The target is a bacterial protein annotated as a putative L-lactate dehydrogenase operon regulatory protein, and the sequence used may be a single domain of it. The site is mostly helical, with hydrophobic side chains flanked by charged and polar ones.

Target sequence: MADDPDYSFDILEARYAIEASTAWHAAMRATPGDKEKIQLCFEATLSEDPDIASQADVRFHLAIAEASHNIVLLQTMRGFFDVLQSSVKHSRQRMYLVPPVFSQLTEQHQAVIDAIFAGDADGARKAMMAHLSFVHTTMKRFDERSGSPRTDYPPAR

Starting design, a minibinder of 86 residues: HDDDEDIDALEKVLLALLSIVGRILRRKRKNGGSDDSGEVLRSMMRVLMSLLRTVRRARRNGDPIDFDDAMDQIQDIMRDIARFIQ

In silico complex, binder last:
Amino acid sequence: MADDPDYSFDILEARYAIEASTAWHAAMRATPGDKEKIQLCFEATLSEDPDIASQADVRFHLAIAEASHNIVLLQTMRGFFDVLQSSVKHSRQRMYLVPPVFSQLTEQHQAVIDAIFAGDADGARKAMMAHLSFVHTTMKRFDERSGSPRTDYPPAR
Amino acid sequence: HDDDEDIDALEKVLLALLSIVGRILRRKRKNGGSDDSGEVLRSMMRVLMSLLRTVRRARRNGDPIDFDDAMDQIQDIMRDIARFIQ
């Protein structure tokens, strides 16, 4: 079942391992052109249309993988989002429909950008891991509420 | 493009995929899943483990590794995972 919560969490665990590395390497290797692309993808996540915002979220993470300049990590992330991420599309779109969650995603994406643009590799890794931890916690809360996010979520820690 | 960095990245990817497949297999056995679906998952694990051994030998001994072939097999596994869960 594409909406199985345990499978969604398995996907997030793989993203932790891979995207900690892409963020770290992007901080060390991003060119000015890479930084411009990352910024443009981030701005697209601010769309009021949750389909557009959630697709831009994928492009944002792929732009960071491109900026890592590691072909193994990049091709893995491309395959992962093309094949595996489609099974969690519903959960991803729901996160952009809840204003406190949307605000937190935006802050977390900005924190990742700030670390990458500063060349702070360890900071970029930590910010990405914090972001994916928030996504994990939020998806778990959606499952416990039977998919009806009606109340504000606490800020991510 | 440093081959050591590519080998490190490949190992990370293989370990992540093994974790995914292993968790799915445990969940299927816990829920009484069919022997056919478990066999597909075990076949995926055998391919991933074989690749992991190849990568670890390459790191240890400096043996060459065919990255294109490894990535093709990884992509096939990712497609199999996606079709399996649909």

The binder's first helix runs from target Arg29, past Val72 and Ala14, to Asp10 and Tyr7. Its third helix lies along the target stretch from Val72 to Leu84. All structures and binding outcomes here are computed predictions, not experimental measurements.

Q: What happens when the starting design takes phenylalanine in place of Leu10 and histidine in place of Arg23?

A: The modelled interface deteriorates sharply. In the first helix, Leu10 rests on target Val72, while Arg23 forms salt bridges with target Asp10 and Glu13. The edited binder cannot be placed reliably, and the two edits' effects cannot be separated.

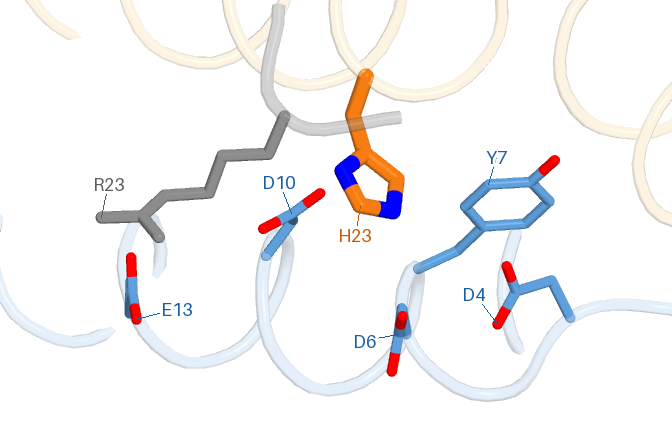
Histidine in place of binder Arg23, with the old side chain gray, the new one orange, and target residues including Asp10 and Glu13 blue. Throughout, dashed lines are the polar contacts of just the one model drawn; only those that persist from model to model count as bonds in the text.

Q: What about phenylalanine in place of Met78?

A: The calculation disfavors it. Met78, in the third helix, lies against target Gly79 and Phe80, and the new design has no dependable pose. A rigid ring may fit this surface less readily than flexible methionine.

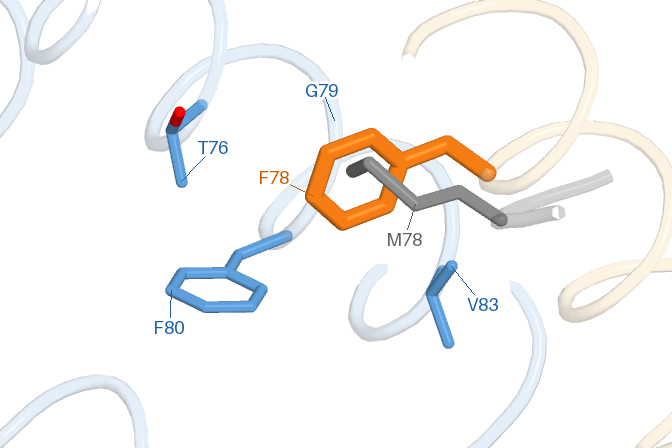
Phenylalanine in place of binder Met78, with target Thr76, Gly79, Phe80 and Val83.

Q: How do aspartate in place of Glu5 and asparagine in place of Gln86 fare?

A: The predicted effect is positive, and this design becomes the running best. Asp5 keeps the salt bridge to target Arg29 with a shorter side chain. At the binder's tail, Asn86 grazes target Ser86, whereas glutamine has no lasting contact. This comparison alone cannot credit either edit.

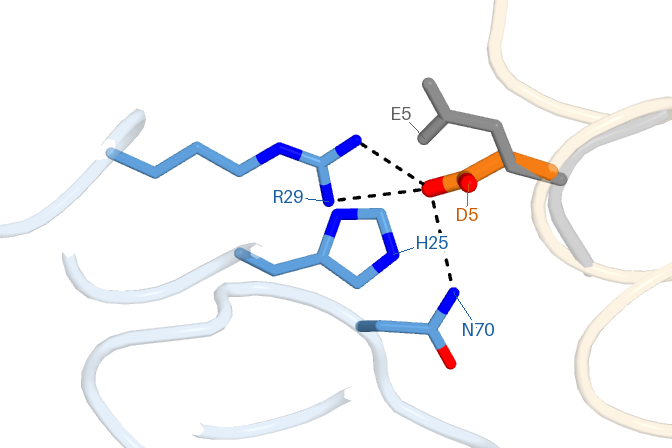
Aspartate in place of binder Glu5, with target His25, Arg29 and Asn70.

Q: What does lysine in place of Ala82 do?

A: The modelled interface deteriorates. Either residue meets target Val83 from the third helix. Elsewhere, binder Arg27 gains contact with target Tyr7 and binder Val13 loses target Ile18, suggesting that the long side chain shifts the binder.

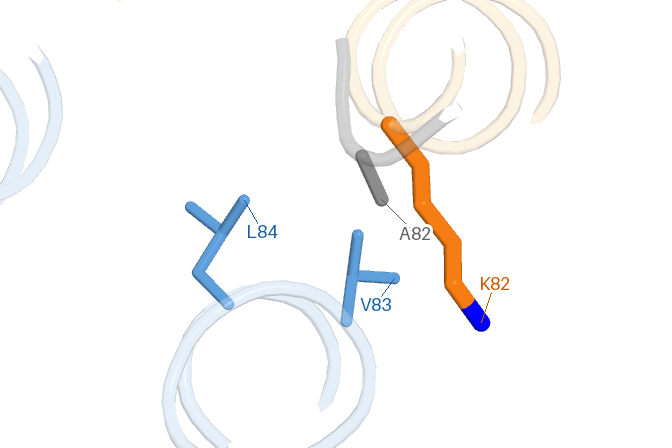
Lysine in place of binder Ala82, with target Val83 and Leu84.

Q: And glutamate in place of Lys28?

A: The predicted effect is neutral, so the edit is not kept. Lys28, in the first helix, has no regular partner on the target, while glutamate hydrogen bonds to target Tyr7. That bond may do little more than replace bonds to water.

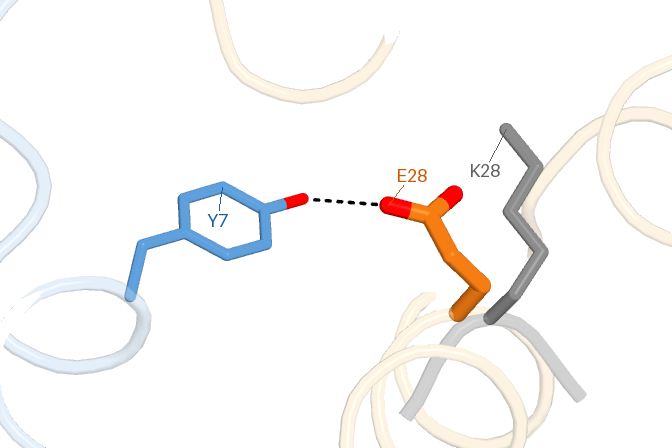
Glutamate in place of binder Lys28, with target Tyr7.

Q: What follows from valine in place of Ala82?

A: It is disfavored by the calculation. Valine still touches target Val83, but binder Lys12 and Ile20 lose their packing against target Ser21 and Ala14, respectively. Since lysine also disturbs distant contacts, position 82 seems to have little room beyond a methyl group.

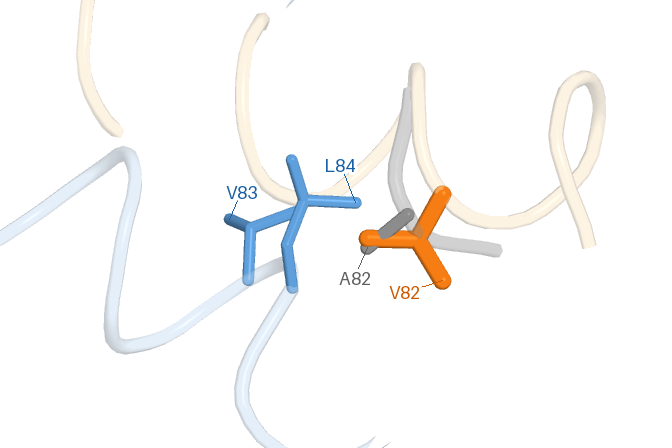
Valine in place of binder Ala82, with target Val83 and Leu84.

Q: How does the design respond to arginine in place of Met71?

A: The predicted effect is strongly negative. Met71, in the third helix, covers target Val72, and with arginine no trustworthy arrangement of the complex emerges. Burying a charge against that hydrophobic side chain is a plausible cost.

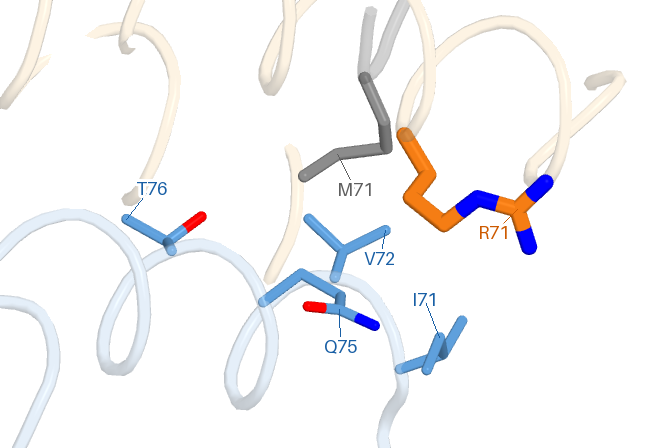
Arginine in place of binder Met71, with target Ile71, Val72, Gln75 and Thr76.

Q: What about tyrosine in place of Ile81?

A: The calculation disfavors this design. Ile81 sits against target Leu84, whereas tyrosine reaches from the third helix to target Ile11 and Val83 instead. The larger, more polar ring apparently does not make up for the aliphatic contact it gives away.

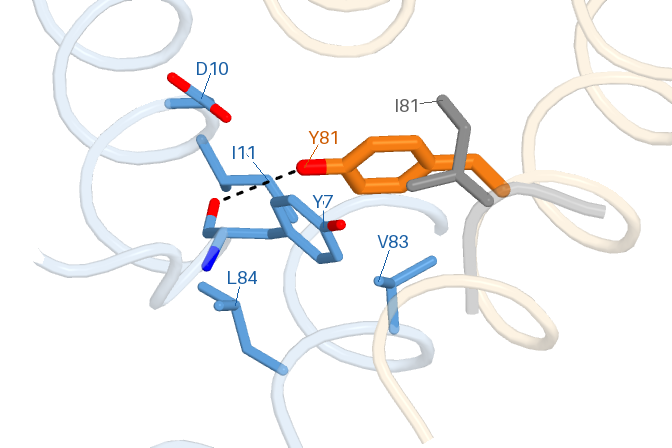
Tyrosine in place of binder Ile81, with target residues including Ile11, Val83 and Leu84.

Q: What comes of asparagine in place of Gln75 together with valine in place of Ile85?

A: The modelled interface holds about level, and neither edit is carried forward. Binder residue 75 only brushes the target's own Gln75 in either form. Val85 keeps isoleucine's contact with target Tyr7 but not with Leu84, so these third-helix positions seem to tolerate being shortened together.

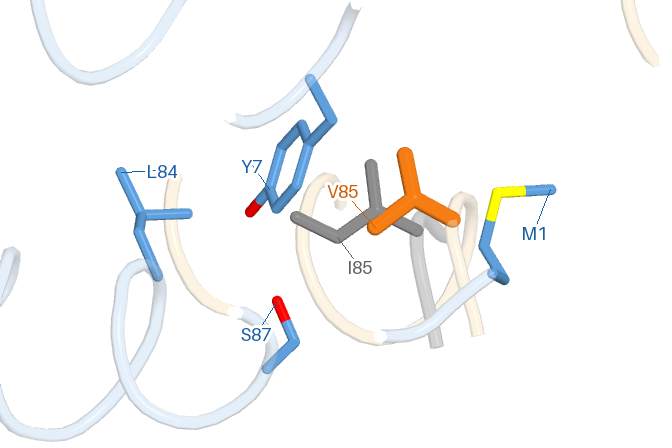
Valine in place of binder Ile85, with target Met1, Tyr7, Leu84 and Ser87.

Q: What is the effect of valine in place of Leu10?

A: The calculation strongly disfavors it. Valine still meets target Val72, while binder Ile20 loses target Asp10 and binder Arg27 gains target Tyr7. These changes hardly explain so large a drop, though valine's shorter reach and weaker preference for helices may alter how the first helix sits.

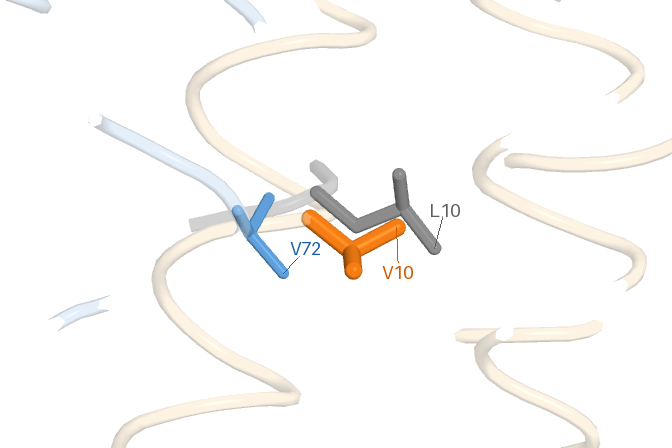
Valine in place of binder Leu10, with target Val72.

Q: How does asparagine in place of Asp5 fare?

A: The predicted effect is negative. The salt bridge to target Arg29 gives way to a hydrogen bond with target His25. The two side chains are nearly the same size, which points to the negative charge, shared by the original glutamate, as the useful feature.

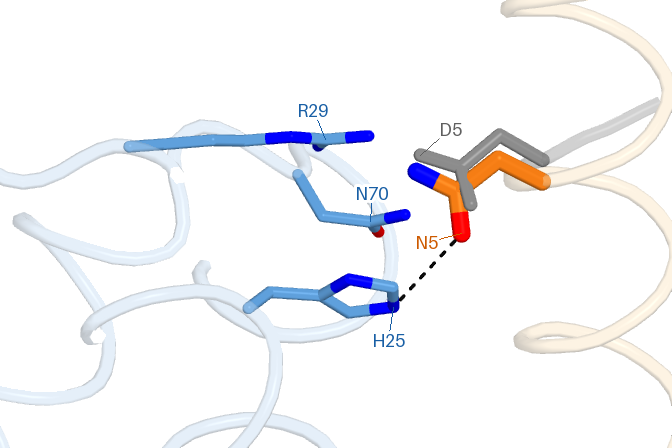
Asparagine in place of binder Asp5, with target His25, Arg29 and Asn70.

Q: What happens with lysine in place of Leu10 and tyrosine in place of Arg23?

A: The modelled interface deteriorates greatly, leaving the binder's position uncertain. Lysine puts a charge where leucine meets target Val72, and tyrosine cannot reproduce arginine's salt bridge to target Asp10. Either could be responsible, or both.

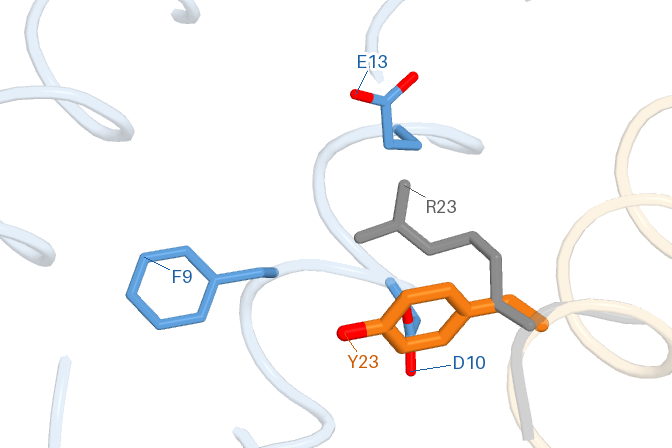
Tyrosine in place of binder Arg23, laid onto the earlier design's pose, with target Phe9, Asp10 and Glu13.

Q: And isoleucine in place of Val13, with methionine in place of Gln75?

A: The pair is strongly disfavored by the calculation. In the running best, Val13 of the first helix nestles against target Ile18 and Thr76, while binder Gln75 scarcely reaches the target. Crowding at position 13 is conceivable, but with paired edits and no reliable pose, the cause stays open.

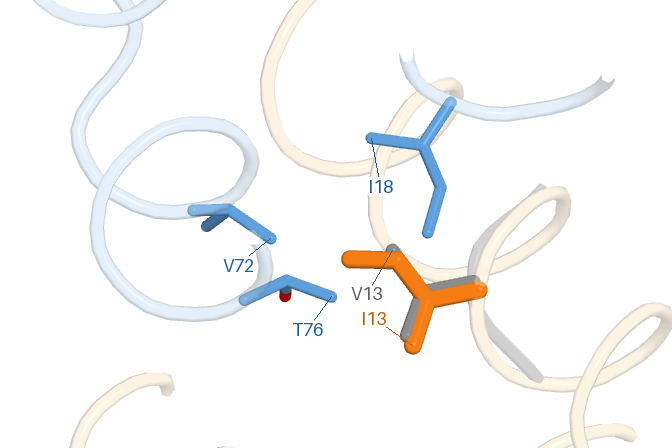
Isoleucine in place of binder Val13, with target Ile18, Val72 and Thr76.

Q: What does leucine in place of Ile20 do?

A: The modelled interface improves, and the edit joins the running best. Both residues contact target Asp10 and Ala14. Along the same helix, target Ile18 passes from binder Val13 to Ala16, and binder Lys12 loosens from target Ser21. Leucine branches farther from the backbone, which may let the helix settle more comfortably.

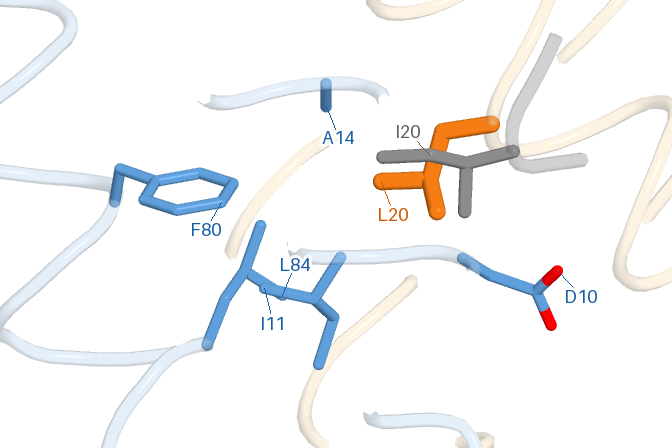
Leucine in place of binder Ile20, with target residues including Asp10, Ile11 and Ala14.

Q: What about leucine in place of Lys12?

A: It is favored by the calculation and carried forward. Lys12 only skims target Ser21, whereas leucine presses against target Ala17. Exchanging a charge for a nonpolar side chain probably widens the hydrophobic face that the first helix offers the target.

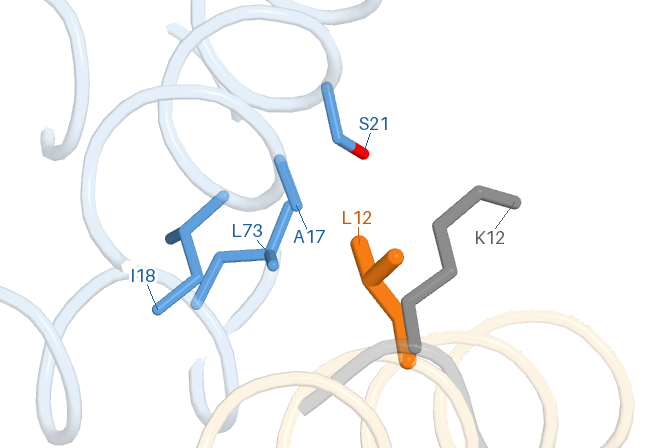
Leucine in place of binder Lys12, with target Ala17, Ile18, Ser21 and Leu73.

Q: How does the design respond to tyrosine in place of Met78?

A: The predicted effect is strongly negative. Methionine spans target Gly79, Phe80 and Leu84, and tyrosine trades Leu84 for Thr76. Binder Met71 also loses target Val72, and binder Ala82 loses target Val83. Taken with the phenylalanine design, this suggests that a ring here unseats the third helix.

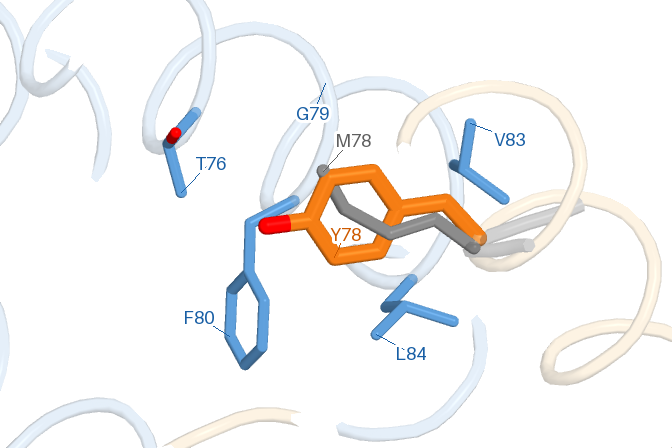
Tyrosine in place of binder Met78, with target Thr76, Gly79, Phe80, Val83 and Leu84.

Q: What follows from lysine in place of Ala9?

A: The modelled interface deteriorates steeply. Lysine keeps alanine's contacts with target Val72 and Leu73 and adds His25 and Asn70, but binder Phe67 comes away from target Val72. A small residue here probably lets the first helix approach closely, an advantage that extra contacts do not replace.

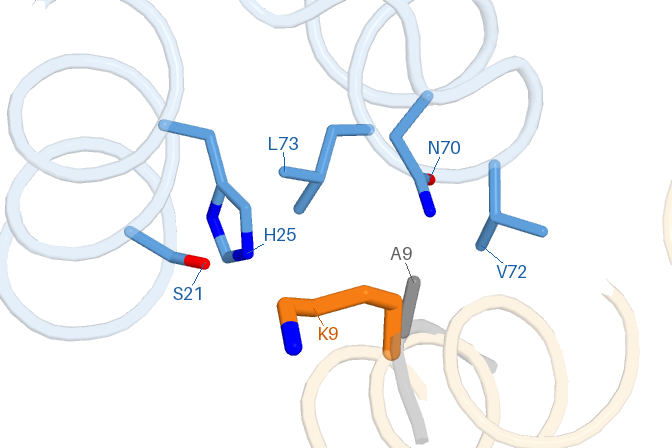
Lysine in place of binder Ala9, with target residues including His25, Asn70, Val72 and Leu73.

Q: What is the effect of glutamine in place of Asn86?

A: The calculation shows little preference, so Asn86 stays. Asparagine lightly touches target Met1, Ala2 and Ser87, and glutamine only Ser87, while binder Leu17 gains target Phe80. Because this reversal matters so little, the earlier paired gain more likely comes from Asp5, although the surrounding design now differs.

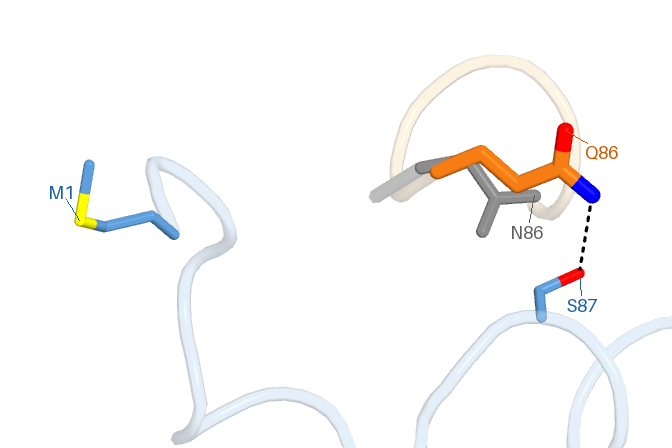
Glutamine in place of binder Asn86, with target Met1 and Ser87.

The best design overall has aspartate in place of Glu5, leucine in place of Lys12, leucine in place of Ile20 and asparagine in place of Gln86. The calculation strongly favors it over the start, and its interface is predicted with confidence.

Final sequence: HDDDDDIDALELVLLALLSLVGRILRRKRKNGGSDDSGEVLRSMMRVLMSLLRTVRRARRNGDPIDFDDAMDQIQDIMRDIARFIN

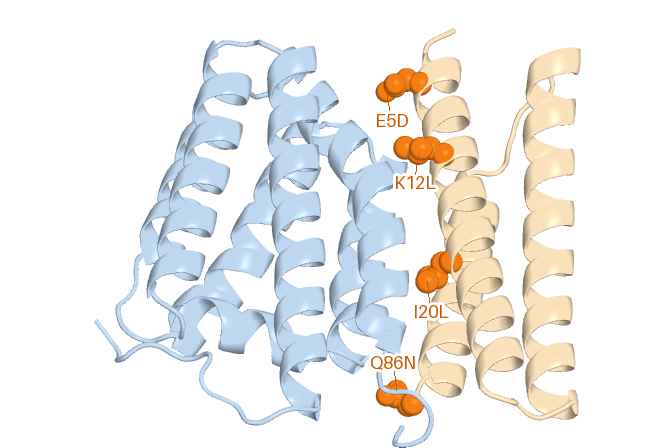
The whole final complex, with the target pale blue, the binder pale orange and the side chains that differ from the start as orange spheres.

Against this target, the predictions favor two closely fitted, largely hydrophobic helices. On the binder's first helix, they prefer leucine at position 10 against target Val72, at 12 against target Ala17, and at 20 against target Asp10, Ile11 and Ala14. On the third, they favor keeping Met71 against target Val72, Met78 across target Gly79, Phe80 and Leu84, and Ile81 against target Leu84. Binder positions 9 and 82 fare best as alanine among the residues tried.

At one end of the first helix, the predictions favor an acid at position 5, facing target Arg29. At the other, binder Arg23 and Arg27 pair with target Asp10, though no design tests either alone, and the case for keeping binder Val13 is similarly indirect. The choices to avoid, by these predictions, are aromatic rings at binder positions 78 and 81, long positive side chains at 9, 71 and 82, valine at 10 or 82, and loss of the negative charge at 5.